The target is an AraC-like protein from Chitinophaga, and the chain used here may be just one domain of it.

Target sequence: MQENIELTVSCYTRAHLIQEHVTEDAYQIFQVVSGSGFVLLEKHLSFLAAGDLIFLKPGSRAVWSLSGGSILHYCKVQTLYFEQSPYIIKLFKQDPIFNFRVIISNLPRGQAATIGVLFQMIKDEVQGPHDDKKDAILIHLQMLLLLAHRVGHTSLEN

The binding site lies mostly on beta strands. Target residues Ile18, Phe38, Leu40, Leu45, Phe47 and Val63 supply hydrophobic surface, while His16, Glu20, Arg61, Ser65 and the loop residue Arg14 add polar and charged groups. The starting design is a 73-residue minibinder that meets this site with two helices.

Starting sequence: NSSMSPREKRRKRIMIRLFRRVYREDKKELDETKEELKRSGGEDAEELEHLIELIQEMMEAARDEIKKLEAQL

The two are predicted to dock like this:
Amino acid sequence: MQENIELTVSCYTRAHLIQEHVTEDAYQIFQVVSGSGFVLLEKHLSFLAAGDLIFLKPGSRAVWSLSGGSILHYCKVQTLYFEQSPYIIKLFKQDPIFNFRVIISNLPRGQAATIGVLFQMIKDEVQGPHDDKKDAILIHLQMLLLLAHRVGHTSLEN
Amino acid sequence: NSSMSPREKRRKRIMIRLFRRVYREDKKELDETKEELKRSGGEDAEELEHLIELIQEMMEAARDEIKKLEAQL
């Protein structure tokens, strides 16, 4: 179970950060902590700013181009682990936001900070010693997705 | 579009400027990568050729975004 969660803090430069990223059996969630850049998804190039959230379904292809010194939270979650939660399945497979837009931008600063804390809490559990860490990580992931769902609906209304 | 607010026009011009910068920086990296491919002797050729394709894809996307935004102004 511990191998099913990967959480990384990464720093990239533009010259070394043009990367293709495809993961066949995992969901991937990114938050831009600081810096900026661009991501190419389904032939659409999108600007990335601090606070932005990016969700990739298994098999999604992304090409990243990030400014030097950019920092992202990154969570890679194997499909079998991710989909054991009925609530996660409901949100991620049935909510149109996750089907049509994999980038959530213009997050209110307070909500971006809360999502950042959730990433840190997931990281702490992955690195920590608790026997129930896999349940705790699922709880934090569900909360992260709920917040993303709420913010995403507000952004679509604009 | 003459009905667009001044604020909206300014935002779109800023976005065009950002995408033009992407295109310029990618062009520079493309040229450098092509020169590296000529020097490589074949050992890294597949990786360099793939990187060239990715850079070209980013450049095409930036050009397409610029065209879309310019059509709206």

From the binder's first helix, Leu18, Phe19 and Val22 together cover target Phe38, Leu45 and Phe47. From the second, Met58 lies against target Leu40, Leu45, Val63 and Ser65. Binder His50 hydrogen-bonds to target Glu20, and binder Glu57 forms a salt bridge with target Arg61.

Each candidate adds mutations to the incumbent, the best design so far. All structures and binding effects here come from computation rather than experiment.

The first candidate, V22Y, is predicted to leave binding about the same. Valine touches target Phe38, whereas tyrosine also reaches Gly37 and Phe47 and hydrogen-bonds to Ser36. The extra contacts bring no clear benefit, so valine stays.

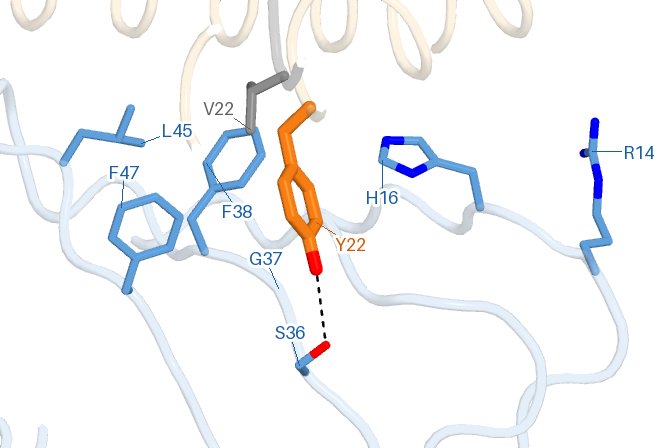
V22Y, with the old side chain in gray, the new one in orange and target residues including Ser36, Phe38 and Phe47 in blue. In every panel, a dashed line is a polar contact in that particular model; only those that persist from model to model count as bonds in the text.

E29V, further along the first helix, also makes little difference to predicted binding. Glutamate grazes target Arg14 and Ile18, and valine only skims His16 and Ile18. Neither is firmly engaged, and the mutation is dropped.

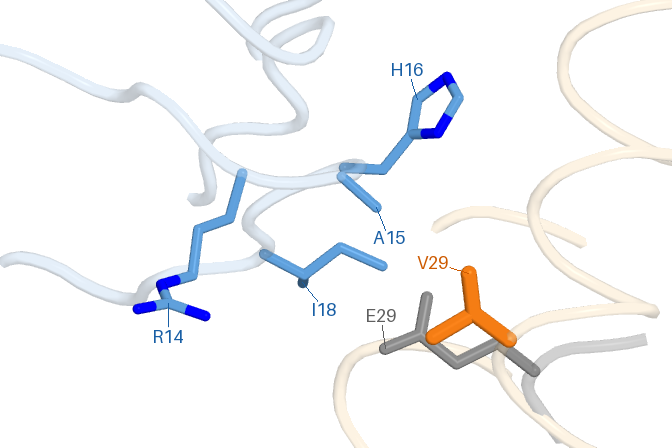
E29V beside target Arg14, His16 and Ile18.

V22F is predicted to strengthen binding and gives a new incumbent. Phenylalanine keeps valine's contact with target Phe38 and extends to His16, Leu45 and Ser65, probably filling the space better. Tyrosine has the same ring but reaches toward other neighbors, perhaps because its hydroxyl needs a polar partner.

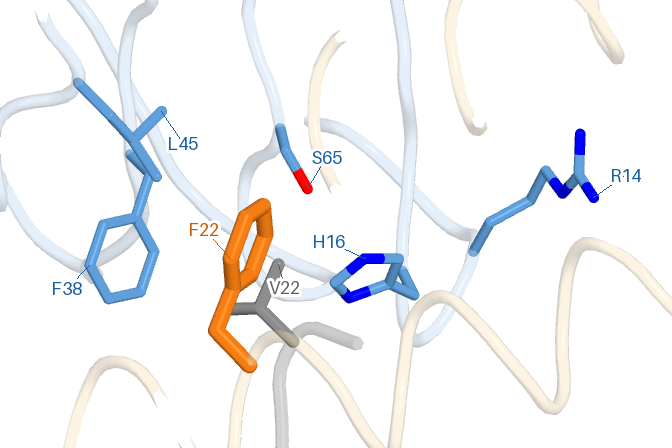
V22F among target His16, Phe38, Leu45 and Ser65.

On the second helix, A61G strengthens predicted binding as well and is carried forward. Alanine brushes target Leu40 and Leu45, and glycine sits just as loosely by these and Lys43. Binder Met58 loses target Leu40 and Leu45, and binder Asp26 loses a hydrogen bond to target His16. Removing a methyl group may let the helix settle differently, but the contacts do not explain the gain.

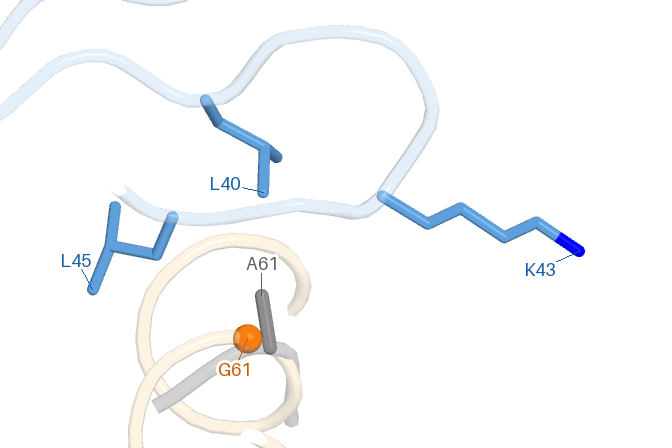
A61G near target Leu40, Lys43 and Leu45.

With F19H, on the first helix, binding is predicted to weaken. Histidine meets target Phe38 and Leu45 just as phenylalanine does, although neighboring contacts shift and binder Phe22 leaves target Leu45. The more polar ring is probably a poorer match for these oily partners, and the binder keeps Phe19.

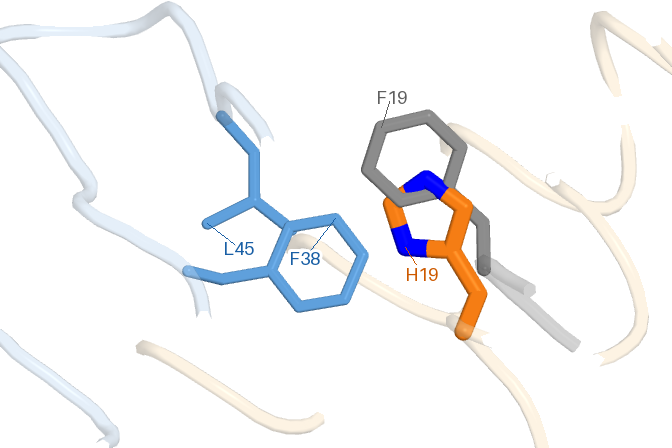
F19H against target Phe38 and Leu45.

The combination F22I/T33D/G61M is predicted to weaken binding severely, and no reliable bound arrangement emerges. It removes the ring that lies on target Phe38, Leu45 and Ser65, adds a charge at a first-helix position with no lasting contact, and puts a long side chain where glycine approaches the target. Lost packing and crowding are both plausible, but their effects cannot be separated.

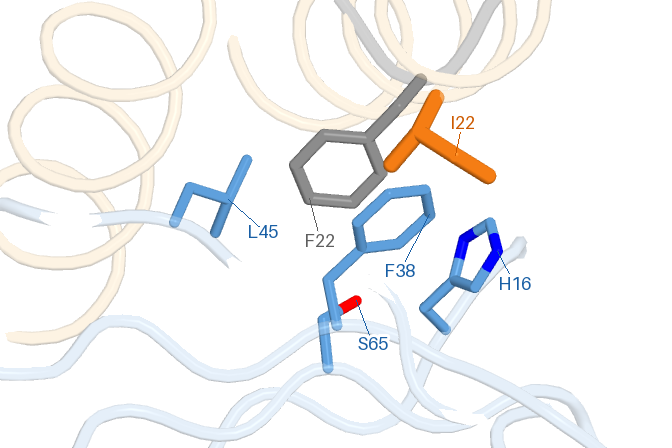
F22I laid onto the earlier design's pose, with target His16, Phe38, Leu45 and Ser65.

Reversing a second-helix charge with E65K has no clear effect on predicted binding. Glutamate hydrogen-bonds to target His44 and rests on Leu45, while lysine merely grazes Leu45. New contacts, from binder Phe19 to target Ser46 and binder Glu29 to target His16, may compensate. The incumbent stands.

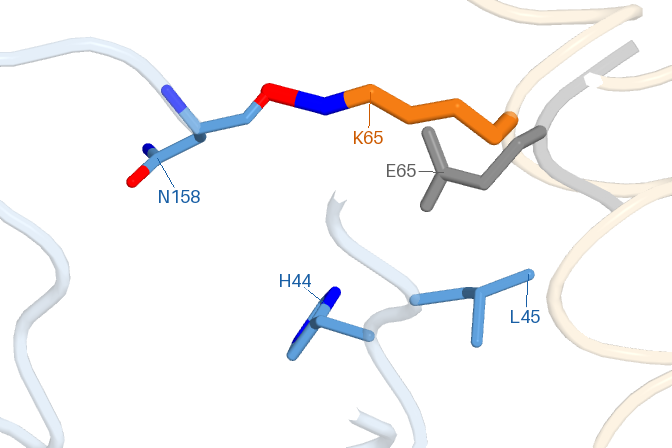
E65K near target His44 and Leu45.

Predicted binding holds steady with E25Q, which is not kept. This first-helix glutamate has no consistent partner and glutamine only brushes target His16, so the charge seems to matter little.

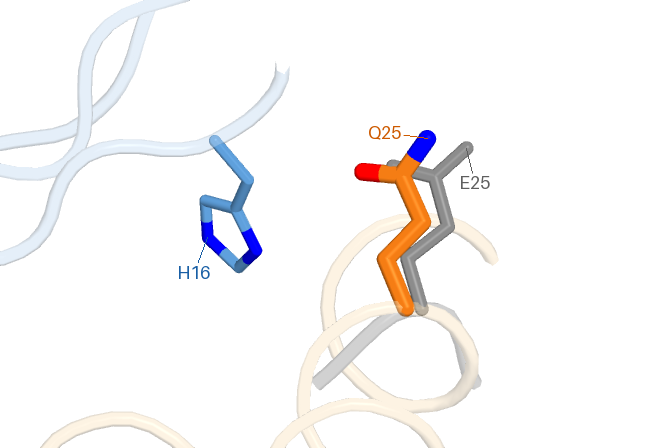
E25Q beside target His16.

E25M/E36P/I55E also comes out level in predicted binding and is set aside. Binder Met25 gains a contact with target Arg14, while position 36 stays clear of the target. On the second helix, Glu55 leans on target Ile18, which the old isoleucine hardly reaches. Any gains might be offset by placing proline in a helix or a charge beside a hydrophobic group.

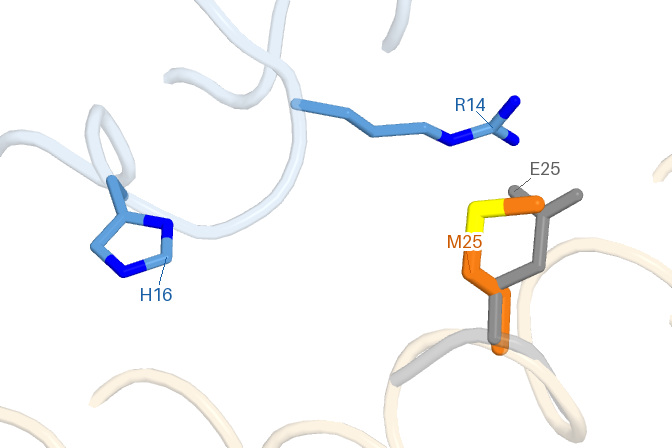
E25M with target Arg14 and His16.

M58S is predicted to weaken binding sharply. Methionine reaches from the second helix to target Phe38, Val63 and Ser65, but with serine the binder cannot be placed with confidence. Because this mutation comes alone, it points directly to position 58, where a small polar side chain probably leaves hydrophobic surface unfilled. It is discarded.

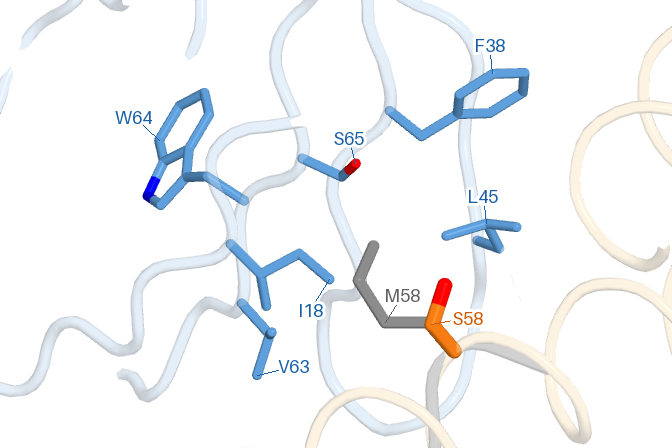
M58S laid onto the earlier design's pose, near target Phe38, Val63 and Ser65.

For M15G/E36S/I55Y, the prediction is much weaker binding. Glycine removes binder Met15's light touch on target Phe47, and position 36 still has no steady partner. Binder Tyr55 rests on target Ile18 and hydrogen-bonds to the backbone of target His16, while binder Met58 regains target Leu40 and Leu45. These contacts do not account for the loss. Glycine might loosen the first helix, but no single mutation can be blamed.

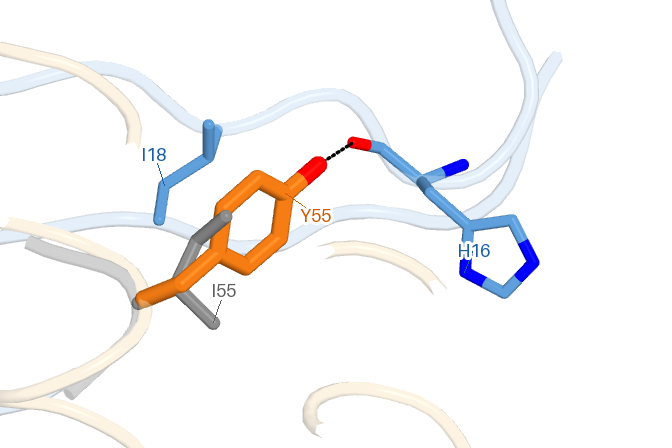
I55Y beside target His16 and Ile18.

R13E/D26M/M58L is predicted to strengthen binding, and all three mutations enter the incumbent. On the first helix, position 13 stays off the interface, while Met26 settles against target His16 and Ile18, where aspartate only skims Ile18. Binder Leu58 retains target Val63 and trades Phe38 and Ser65 for Ile18. Better hydrophobic cover of target Ile18 is a plausible reason, though the credit belongs to the set.

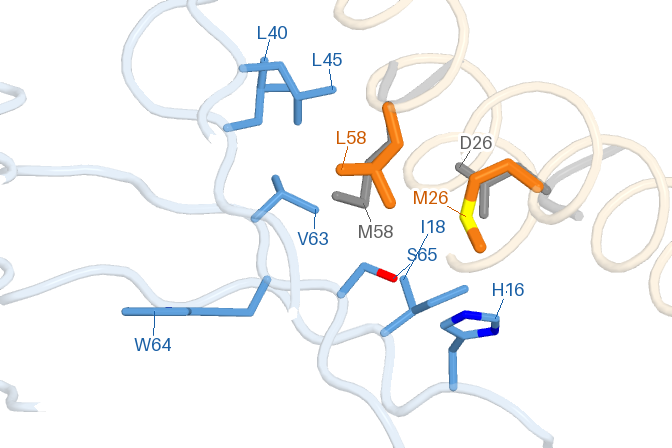
M58L and D26M around target His16, Ile18, Val63 and Ser65.

Tried on this new incumbent, E65K again leaves predicted binding essentially unchanged. Lysine has a looser contact with target Leu45 than glutamate does, which suggests that this contact contributes little. Glutamate stays.

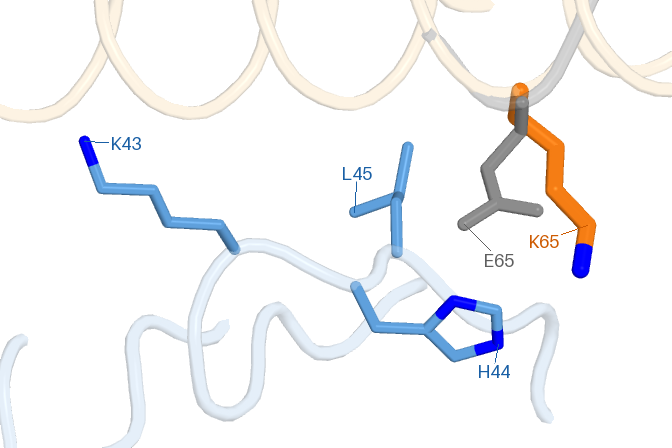
E65K alongside target Lys43, His44 and Leu45.

E25D/M26A/E29K is predicted to bind about as well as the incumbent and does not replace it. Binder Asp25 loses glutamate's contact with target His16, and binder Ala26 loses target His16 and Ile18. Binder Lys29 gives up a salt bridge to target Arg14 and just brushes Ile18. The contacts do not explain this tolerance, which cautions against crediting Met26 for the earlier gain.

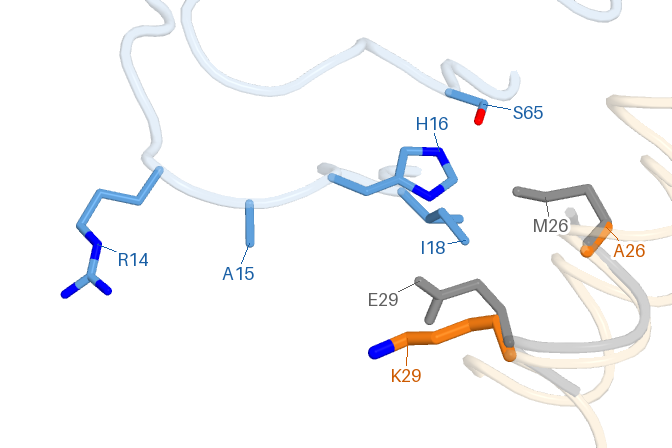
E29K and M26A near target Arg14, His16 and Ile18.

A related candidate, E25D/E29K/E65K, is likewise neutral for predicted binding. The glutamates' contacts with target His16 and Arg14 disappear, and the one with Leu45 fades. These interactions appear dispensable, and the incumbent remains.

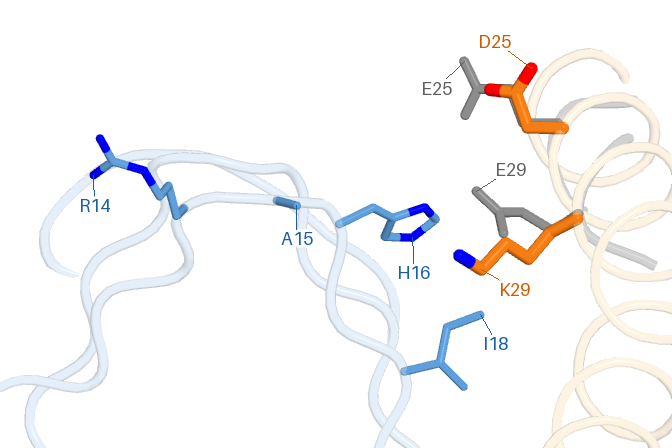
E29K and E25D with target Arg14, His16 and Ile18.

M26L/E65K/K67R produces no appreciable shift in predicted binding and is passed over. Leucine only grazes target Ile18, and binder positions 25 and 26 both let go of target His16. Binder Lys65 swaps target Leu45 for a salt bridge with Glu157, while Arg67, on the binder's second helix, stays unengaged. A charge pair so near the target's chain end may be too exposed to add much.

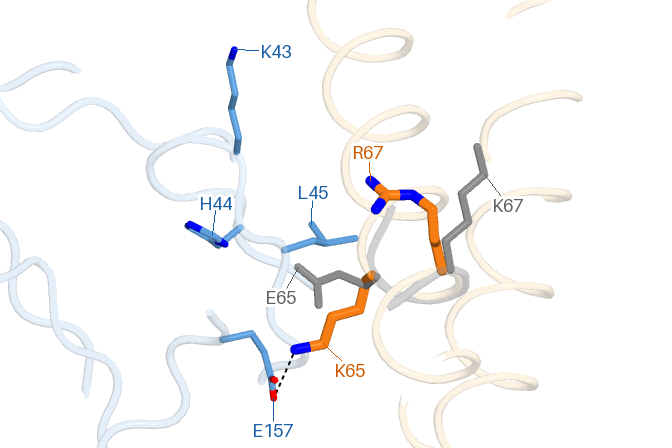
E65K and K67R with target His44, Leu45 and Glu157.

With E29M, predicted binding stays about where it was. Methionine exchanges the salt bridge to target Arg14 for packing against His16 and Ile18, possibly an even trade. The binder keeps glutamate.

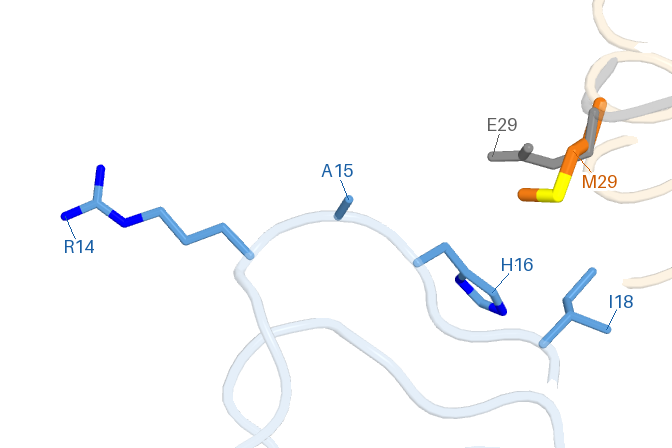
E29M among target Arg14, His16 and Ile18.

M26L alone is predicted neither to strengthen nor to weaken binding noticeably. Methionine's contacts with target His16 and Ile18 shrink to a light touch on Ile18, again suggesting that close packing here is optional. Methionine is retained.

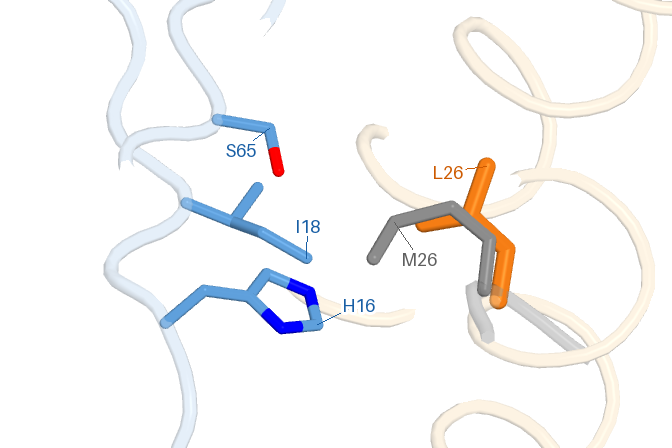
M26L near target His16, Ile18 and Ser65.

F22Q/I55L/E65D greatly weakens predicted binding and yields no dependable model of the complex. In the incumbent, Phe22 covers target Phe38, Leu45 and Ser65, while binder Ile55 meets target Ile18 and binder Glu65 meets target Leu45. Replacing the aromatic ring with a polar amide is a likely cause, although the other mutations may contribute.

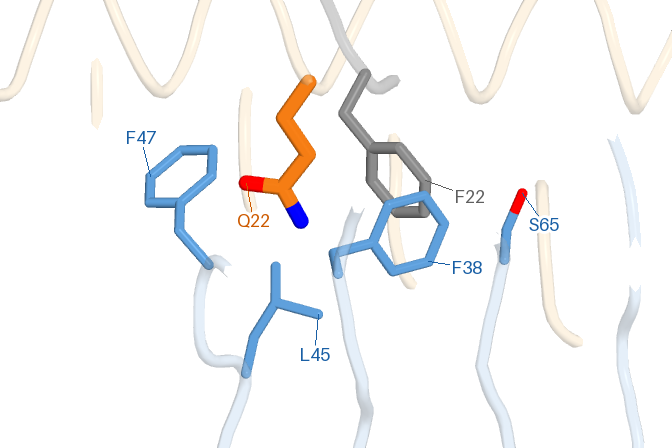
F22Q with target Phe38, Leu45, Phe47 and Ser65.

The best design overall is therefore R13E/V22F/D26M/M58L/A61G. It is predicted to bind far more strongly than the starting design, and its interface is modelled with confidence.

Final sequence: NSSMSPREKRRKEIMIRLFRRFYREMKKELDETKEELKRSGGEDAEELEHLIELIQELMEGARDEIKKLEAQL

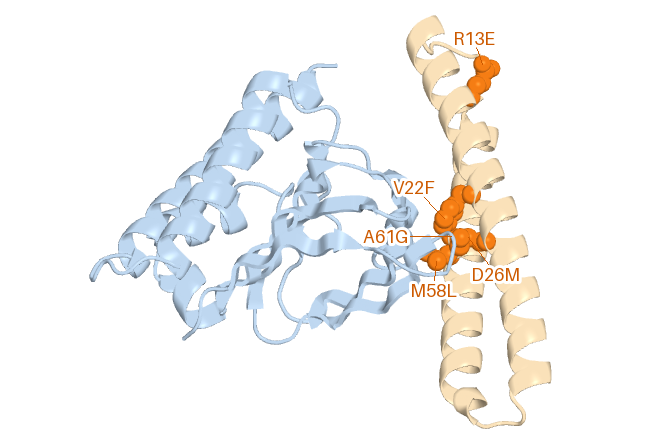
The whole final complex, with the target in pale blue, the binder in pale orange and side chains that differ from the start as orange spheres.

For this target, the predictions favor hydrophobic cover from both helices. On the first, phenylalanines at binder positions 19 and 22 suit target Phe38 and Leu45. On the second, position 58 favors a sizeable nonpolar side chain, leucine or methionine, against target Val63, and glycine does better than alanine at 61. Binder Leu51, Leu54 and Ile55 help surround target Ile18, while binder His50 and Glu57 keep their polar links to target Glu20 and Arg61, though none of these is tested individually.

Binder positions 25, 26, 29 and 65 accept varied side chains, and gaining or losing a salt bridge at 29 or 65 hardly changes predicted binding. The predictions argue against histidine at 19 and especially serine at 58. On the less direct evidence of combined mutations, they also discourage removing the ring at 22, adding bulk at 61, or pairing glycine at 15 with tyrosine at 55.